# Substitutions in an antibody Fv designed against a Gluconobacter AlpA family phage regulatory protein

Target, the AlpA family phage regulatory protein from Gluconobacter: MFEMSETLDQLLTAQEVAGKLRTTQSNLYRKIKAGRFPAPIQLSVRCVRWRESDVVRWLNSLPTSAPSEADLETA

Starting Fv, with the heavy and light chains each numbered sequentially: VH: QVQLQQSGAELVRPGTSVKVSCKASGYEFEYYPMQWIKQRPGQGLEWIGVIKPGNGLIDYNANFKGKATLTADKSSSIVYMQLSSLTSDDSAVYFCARDLSEPIPALAYWGQGTTLTVSS VL: DVVMTQTPLSLPVSLGDQASISCSSSQSLLDSDGNTQLHWYLQKPGQSPKLLIYKVSNRASGVPDRFSGSGSGTYFTLKISRVEAEDLGVYFCSQSVQLPETFGGGTKLEIK

Modelled complex:
């Protein structure tokens, strides 16, 4: 049985996510609409959050400027 | 493009219920919250509540809890607002309105309004 | 609830005048994402309200550039540089930083 720590799966606001990606909230929502970024958890009609782990997983899934064959096989 | 078409005017007796509809077209119905606004004659605007049709999340103004019930029919792209236990204070024009976008909850698109008259 | 206070309640003007409408809030309208959720609407007689300005200063589609919004924190202003007949009606400010959303009491722009 585990207690989740604050640092394992913190919930992030749109401002915090955009900051971590060094982009704008406008660009972030454009990516979400295009299916190019994970959709947030919706806590209420006006309250959305991202799990930090989901953001990290997405970042780790992006290709580098010279993609490997392994990366291309999942496409 | 985006259109919100509301049901017609209602003349009803006190103590009854009424259901006002708002049919949406021209956009992805499930993705955008739909809000409801009350305006009594010569008076300002009062927020009733909001529903997100895609997941059914709803928030109500405390002043309308027990008075208003919001529902959505995704297959027909219609949001309903039911008002119960009607009194003369419920006589007003009621609007449905849609947010500009997910992160901008400004009311960019409005229905034409539904006039409700509660009289004996 | 966030209280929105508009002044003046009635604003008589001559066509071509500059008009200025003030809106204040009982608390900051800055949300947790750094957006100031203050919006302006115009309701012409017999019509639904129409969005003019969102997030303080952004004009909605089709709104002429004679409309401008400014402000921060708890105090906001809508200005019309040269009033035209089609600008007459009731102006509302609103906040959407907290539920319930709340509106100012309205400012009627009318001919002197």
């Amino acid at each position: 049985m585990f207690e989740m720590s604050e640092t394992l799966d913190q919930l992030l606001t749109a401002q915090e996510v955009a900051g971590k990606l060094r982009t704008t909230q406008s660009n972030l929502y454009r990516k979400i609409k295009a299916g190019r970024f994970p959709a947030p958890i919706q806590l209420s009609v006006r309250c959305v959050r991202w799990r930090e782990s989901d953001v990290v997983r997405w970042l780790n899934s992006l290709p580098t400027s010279a993609p490997s064959e392994a990366d291309l096989e999942t496409a | 493009q985006v259109q919100l078409q509301q049901s017609g005017a209602e003349l009803v007796r006190p103590g009854t219920s009424v259901k006002v509809s708002c049919k949406a077209s021209g956009y992805e119905f499930e993705y955008y919250p739909m809000q409801w606004i009350k305006q009594r004659p010569g008076q300002g605007l009062e927020w009733i509540g909001v529903i997100k049709p895609g997941n059914g999340l709803i928030d109500y103004n405390a002043n309308f809890k027990g008075k208003a019930t919001l529902t959505a029919d995704k297959s027909s792209s219609i949001v309903y607002m039911q008002l119960s236990s009607l009194t003369s204070d419920d006589s007003a024009v009621y609007f449905c309105a849609r947010d500009l976008s997910e992160p901008i909850p400004a009311l960019a698109y409005w229905g034409q309004g539904t006039t409700l008259t509660v009289s004996s | 609830d966030v209280v929105m206070t508009q002044t003046p309640l009635s604003l008589p003007v001559s066509l071509g005048d500059q008009a200025s409408i003030s809106c204040s809030s009982s608390q900051s309208l800055l949300d947790s994402d750094g957006n100031t959720q203050l919006h302006w609407y115009l309701q012409k007689p017999g019509q639904s309200p129409k969005l003019l300005i969102y997030k303080v200063s952004n004009r909605a589609s089709g709104v002429p550039d004679r409309f401008s919004g400014s402000g921060s924190g708890t105090y906001f202003t809508l200005k019309i540089s040269r009033v035209e007949a089609e600008d007459l009606g009731v102006y509302f400010c609103s906040q959407s930083v907290q539920l319930p959303e709340t509106f100012g009491g309205g400012t009627k722009l009318e001919i002197k």

All structures and effects on binding described here come from computational prediction, and none from laboratory measurement.

Variant 1. Heavy Asp99Arg/light Leu99Phe reverses a charge in CDR-H3 and enlarges a hydrophobic side chain in CDR-L3. The starting design, which serves as the first baseline, has no reliable placement on the target, so neither original residue has assignable contacts. Where these substitutions are made, predicted affinity slips. The variant's placement is also uncertain, and the two effects cannot be separated.

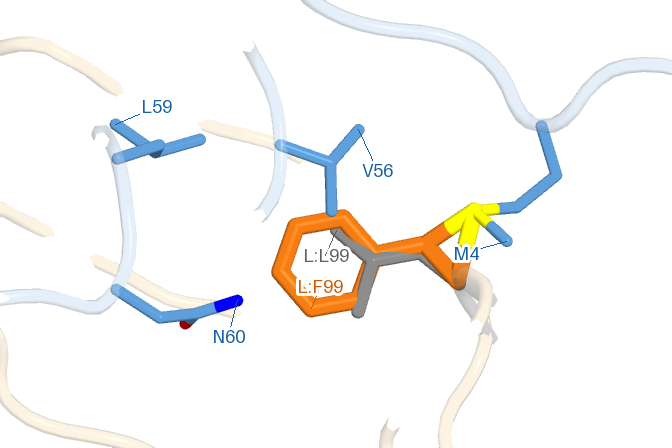
Light Leu99Phe with target Met4, Val56, Leu59 and Asn60, showing the old side chain in gray, the new one in orange and target residues in blue. Only one of the repeated predictions is pictured each time, with dashes for its possible hydrogen bonds; the discussion ignores those that don't recur across predictions.

Variant 2. Light Ser96Arg replaces a small polar CDR-L3 residue, whose contacts are unknown, with a long cationic one. When it is introduced into the baseline, modelled binding is weakened. No dependable pose emerges to explain the loss.

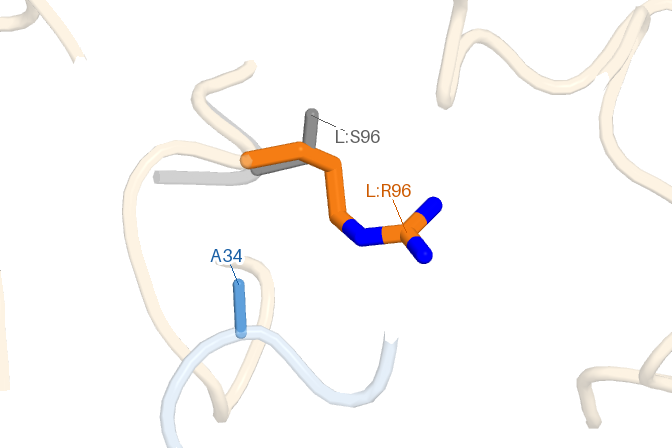
Light Ser96Arg with target Ala34.

Variant 3. Heavy Val50Tyr puts a phenolic ring at a CDR-H2 position with no established partner. In silico, the variant's affinity is on par with the baseline. Its binding mode remains unresolved, and valine is retained.

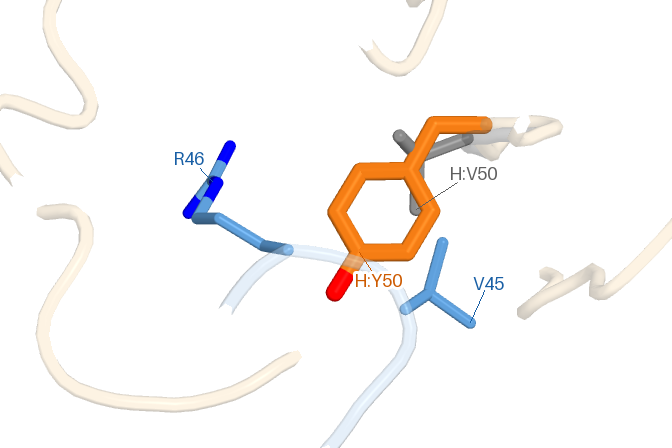
Heavy Val50Tyr with target Val45 and Arg46.

Variant 4. Heavy Pro103Val removes a backbone constraint from CDR-H3, where the proline's contacts are likewise undefined. If this substitution is made, binding is predicted to be comparable. The Fv still cannot be placed with confidence, and the starting design remains the baseline.

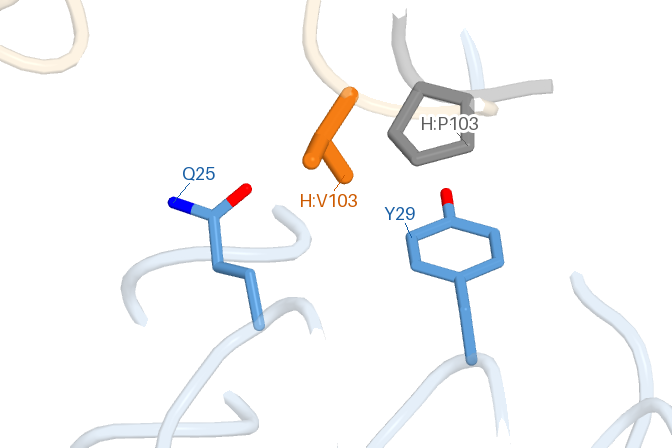
Heavy Pro103Val with target Gln25 and Tyr29.

Variant 5. Heavy Tyr31Phe removes the hydroxyl from a CDR-H1 ring with no assignable contacts. Where this change is made, predicted affinity climbs, and the variant becomes the baseline. A defined pose now appears, with heavy Phe31 resting against Tyr29, Ile32 and Lys33 on a target helix. The aromatic and aliphatic surfaces of this patch plausibly suit a wholly nonpolar ring, which has no hydroxyl to desolvate.

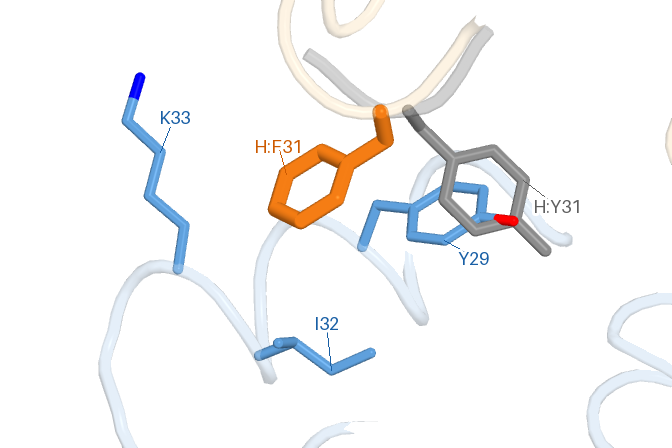
Heavy Tyr31Phe with target Tyr29, Ile32 and Lys33.

Variant 6. Heavy Pro103Leu alters the CDR-H3 proline, which now lies against target Thr13. When it enters the baseline, computed binding is weakened. The leucine meets target Gln25, Ser26 and Tyr29 in a shifted pose. Heavy Tyr32 gains a hydrogen bond to target Lys33, but heavy Glu28 loses its packing against target Tyr29 and Arg30 and its salt bridge to the latter. Proline may help hold this pose, a role that would not have shown when valine was tried before a pose was established.

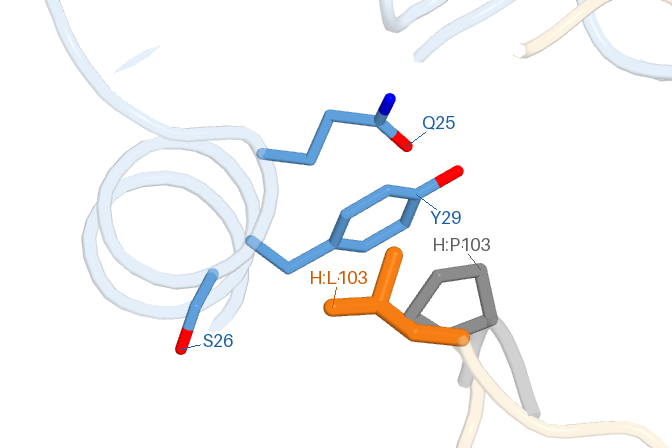
Heavy Pro103Leu with target Gln25, Ser26 and Tyr29.

Variant 7. Heavy Leu57Phe/light Leu99Ala changes a CDR-H2 leucine that contacts target Gln42 and a CDR-L3 leucine that grazes target Arg46. In silico, affinity declines relative to the baseline. The phenylalanine spans target Gln42, Ser44 and Val45, whereas the alanine makes no persistent contact. Heavy Asp99 gains a salt bridge to target Arg46, but heavy Asp59, Glu102 and Pro103 lose packing against target Val45, Val48 and Thr13, respectively. These losses may outweigh the gains, although neither substitution can be blamed alone.

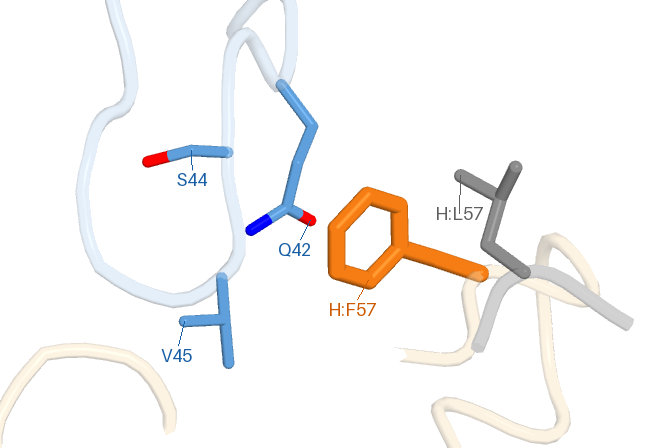
Heavy Leu57Phe with target Gln42, Ser44 and Val45.

Variant 8. Heavy Glu102Asp shortens a CDR-H3 acid. The glutamate forms a salt bridge with target Arg49, hydrogen-bonds to the backbone of target Ala14, and packs against target Ala14 and Val48, while its own backbone bonds to target Gln25. If the substitution is made, binding is expected to be better, and it is carried forward. Aspartate keeps all these interactions except the Val48 contact. Target Arg46 gains a salt bridge with heavy Asp99 and packing from heavy Gln35, while losing packing from light Glu101. The shorter side chain may hold the same polar partners at a lower cost in flexibility.

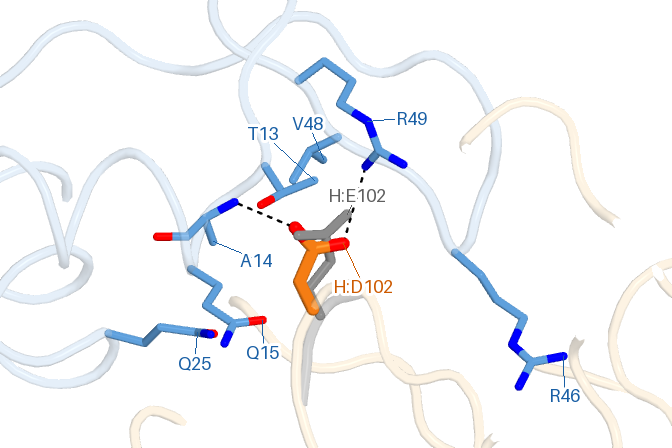
Heavy Glu102Asp with target residues including Ala14, Gln25, Val48 and Arg49.

Variant 9. Heavy Pro33Ala trims a CDR-H1 residue that sits against target Arg46. Where it is made, modelled affinity slips. Alanine only brushes target Val45 and Arg46, suggesting that the proline ring supplies useful packing or loop rigidity.

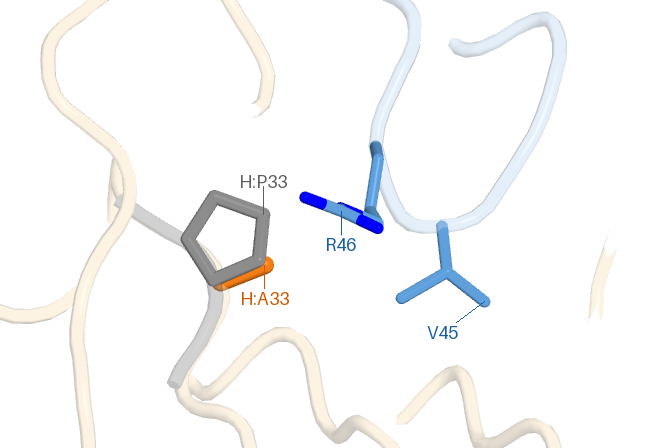
Heavy Pro33Ala with target Val45 and Arg46.

Variant 10. Heavy Ser101Asp/Pro105Arg adds opposite charges to CDR-H3, where the serine lightly touches target Gln25 and the proline skims target Arg46. When the pair is introduced, predicted binding is improved, and both join the baseline. Heavy Asp101 packs against target Gln25, while heavy Arg105 lies near the like charges of target Arg46 and Arg49. Target Arg46 exchanges its contacts with heavy Gln35 and Asp99 for a hydrogen bond to the light Ser96 backbone and packing against light Leu99. This rearrangement may offset the expected repulsion, but the variant isolates neither substitution.

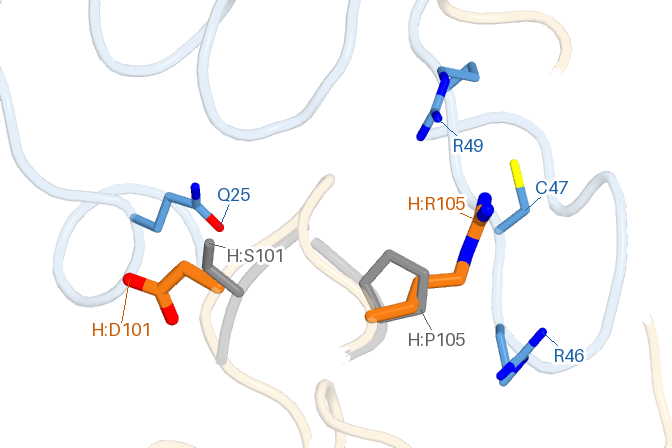
Heavy Ser101Asp/Pro105Arg with target Gln25, Arg46, Cys47 and Arg49.

Variant 11. Heavy Glu30Asp shortens a CDR-H1 acid that packs against target Lys33 and forms a salt bridge with it. In silico, affinity declines sharply relative to the baseline. The aspartate has no stable contact, and the pose moves. Target Lys33 pairs instead with heavy Asp101 and Tyr32, and heavy Glu28 loses target Tyr29 and Arg30. Glutamate's extra methylene is probably needed to reach the lysine from the baseline pose.

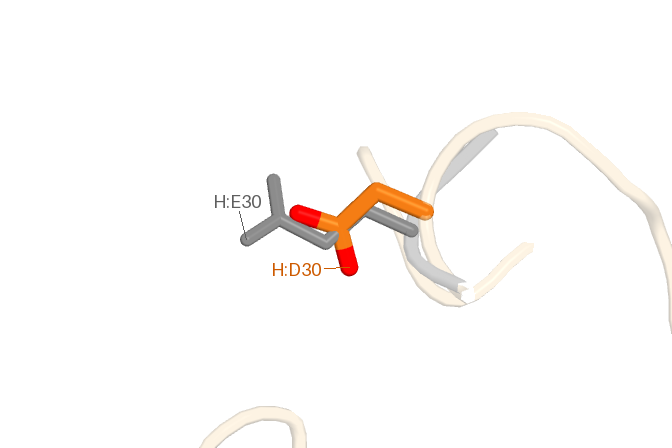
Heavy Glu30Asp, with no target residue near enough to be drawn.

Variant 12. Heavy Pro33Asp places an acid at the CDR-H1 position that rests against target Arg46. If it is made, binding is predicted to be poorer. Despite its complementary charge, the aspartate only grazes target Arg46, along with Val45. The Fv shifts, gaining hydrogen bonds from heavy Tyr32 and Gln35 but losing the heavy Glu28 contacts. As with alanine, loss of the proline's shape is the likely cause.

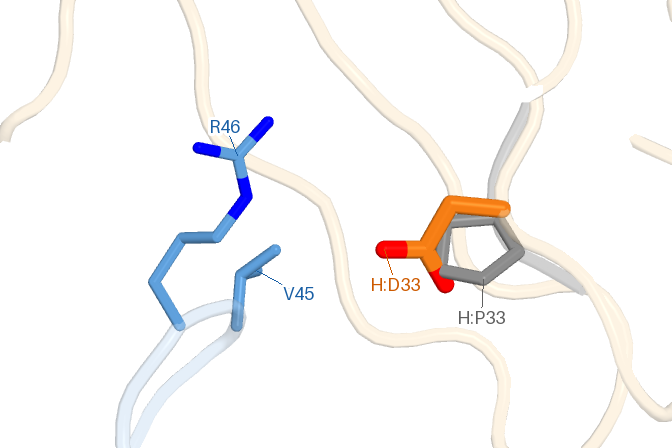
Heavy Pro33Asp with target Val45 and Arg46.

Variant 13. Heavy Asp59Glu lengthens a CDR-H2 acid that touches target Val45. Where it is made, computed affinity is preserved, and the baseline keeps aspartate. Glutamate maintains the contact, and heavy Leu57 also reaches target Val45. With no charge pair involved, the acid's length appears to matter little.

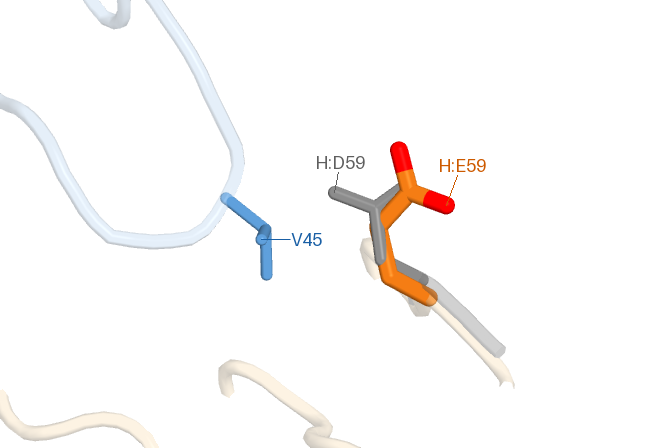
Heavy Asp59Glu with target Val45.

Variant 14. Heavy Leu100Tyr enlarges a CDR-H3 residue that has no lasting contact with the target. When it is introduced into the baseline, modelled binding is greatly weakened. Tyrosine also fails to engage the target, and the salt bridge between heavy Glu30 and target Lys33 disappears. The contacts do not explain so large a loss, though an effect on loop conformation is possible.

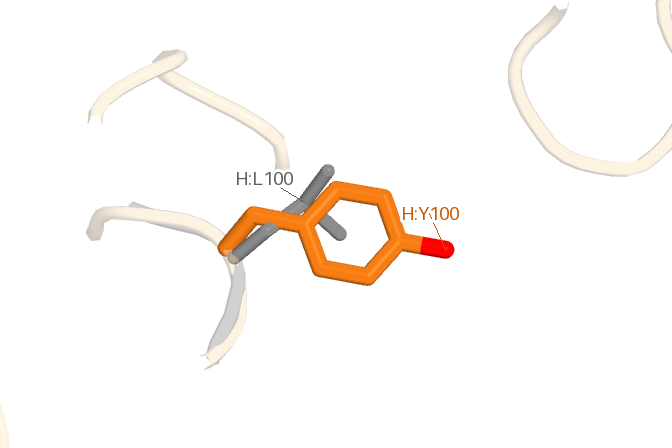
Heavy Leu100Tyr, with no target residue close enough to show.

Variant 15. Heavy Leu57Met puts an unbranched side chain at the CDR-H2 position that contacts target Gln42. In silico, affinity is on par with the baseline, so leucine stays. Like phenylalanine earlier, methionine extends to target Ser44 and Val45 without evident benefit. The salt bridge from heavy Glu30 to target Lys33 is again lost, so either the added packing compensates or that bridge alone is not decisive.

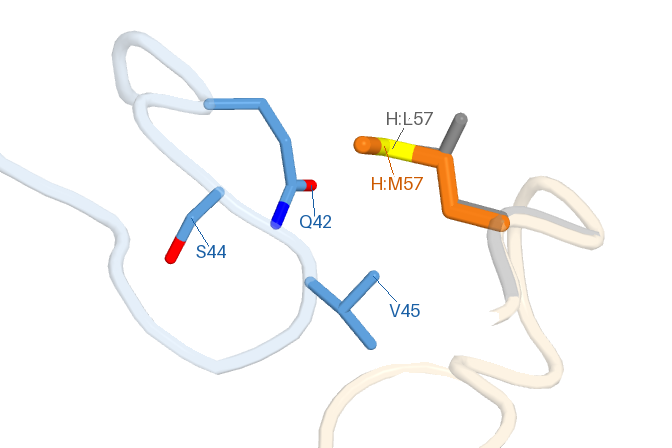
Heavy Leu57Met with target Gln42, Ser44 and Val45.

Variant 16. Heavy Arg105Ser removes the CDR-H3 positive charge lying near target Arg46 and Arg49. If it is made, binding is expected to be far poorer. Serine makes only marginal contact with target Arg46, and the Fv repositions, pairing heavy Asp101 with target Lys33 and detaching heavy Glu28 from target Tyr29 and Arg30. Arginine may support the loop's shape or balance its neighboring acids in a way that neither serine nor the original proline does.

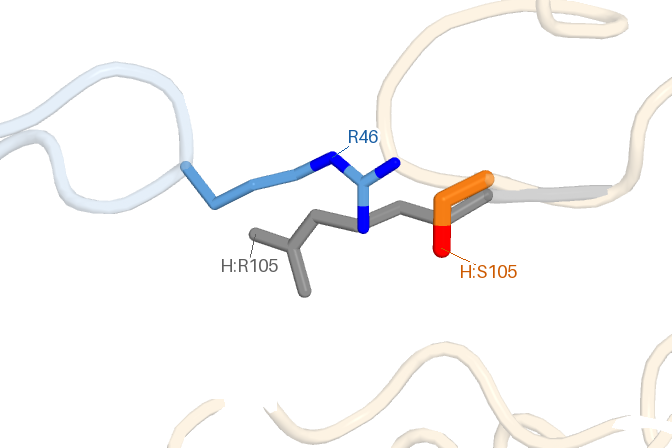
Heavy Arg105Ser with target Arg46.

Variant 17. Heavy Glu28Ser removes a CDR-H1 acid that lies against target Tyr29 and Arg30 and forms a salt bridge with the arginine. Where it is made, predicted affinity falls steeply. Serine holds no steady contact, and in the altered pose heavy Glu30 loses its salt bridge while heavy Phe31 leaves target Tyr29 and Ile32. New contacts from heavy Tyr32, Pro33 and Gln35 do not compensate, suggesting that the glutamate anchors CDR-H1 along the helix.

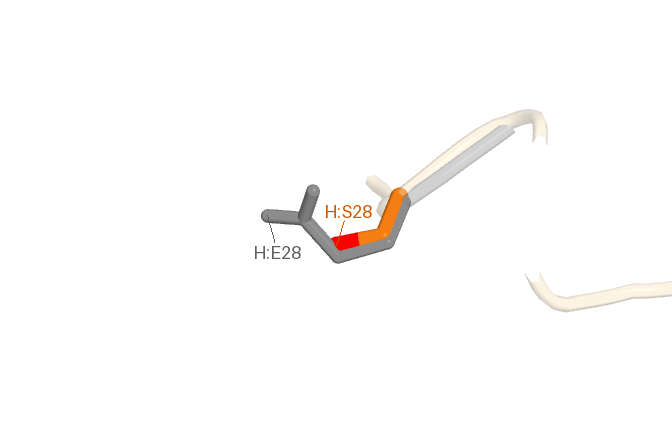
Heavy Glu28Ser, with no target residue within drawing range.

The best design overall is variant 10, which carries heavy Tyr31Phe/Ser101Asp/Glu102Asp/Pro105Arg and an unchanged light chain. It is predicted to bind far better than the starting design, with moderate confidence in the modelled interface.

Final design: VH: QVQLQQSGAELVRPGTSVKVSCKASGYEFEFYPMQWIKQRPGQGLEWIGVIKPGNGLIDYNANFKGKATLTADKSSSIVYMQLSSLTSDDSAVYFCARDLDDPIRALAYWGQGTTLTVSS VL: DVVMTQTPLSLPVSLGDQASISCSSSQSLLDSDGNTQLHWYLQKPGQSPKLLIYKVSNRASGVPDRFSGSGSGTYFTLKISRVEAEDLGVYFCSQSVQLPETFGGGTKLEIK

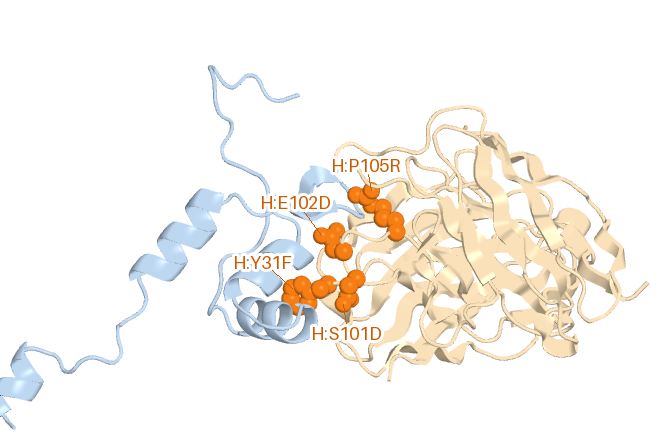
The final complex, with the target in pale blue, the Fv in pale orange and side chains that differ from the start as orange spheres.

The predictions favor a binder that meets this target's basic residues with acids of suitable length and covers its nonpolar helical patch. In CDR-H1, this means glutamates at heavy 28 and 30 to reach target Arg30 and Lys33, phenylalanine at heavy 31 against target Tyr29 and Ile32, and proline at heavy 33 against target Arg46. In CDR-H3, the shorter aspartate is preferred at heavy 102, where it links target Arg49 and the Ala14 backbone. Heavy Leu100, Pro103 and the jointly introduced Asp101 and Arg105 are favored around it.

The modelled interface also includes salt bridges from light Asp33 to target Arg49 and from light Glu101 to target Arg46, and hydrogen bonds from heavy Lys52 and Asn55 to target Gln42, although no variant tests these positions. Heavy 57 and 59 accept conservative substitutions without predicted gain.

The predictions disfavor shortening or removing the CDR-H1 glutamates, replacing the interface prolines once the pose is established, and placing tyrosine at heavy 100. They also disfavor exchanging heavy Arg105 for serine, however unfavorable its charge appears. New contacts are a poor guide on their own, since every shifted pose that gains them while separating heavy Glu28 from target Arg30 is predicted to bind more weakly.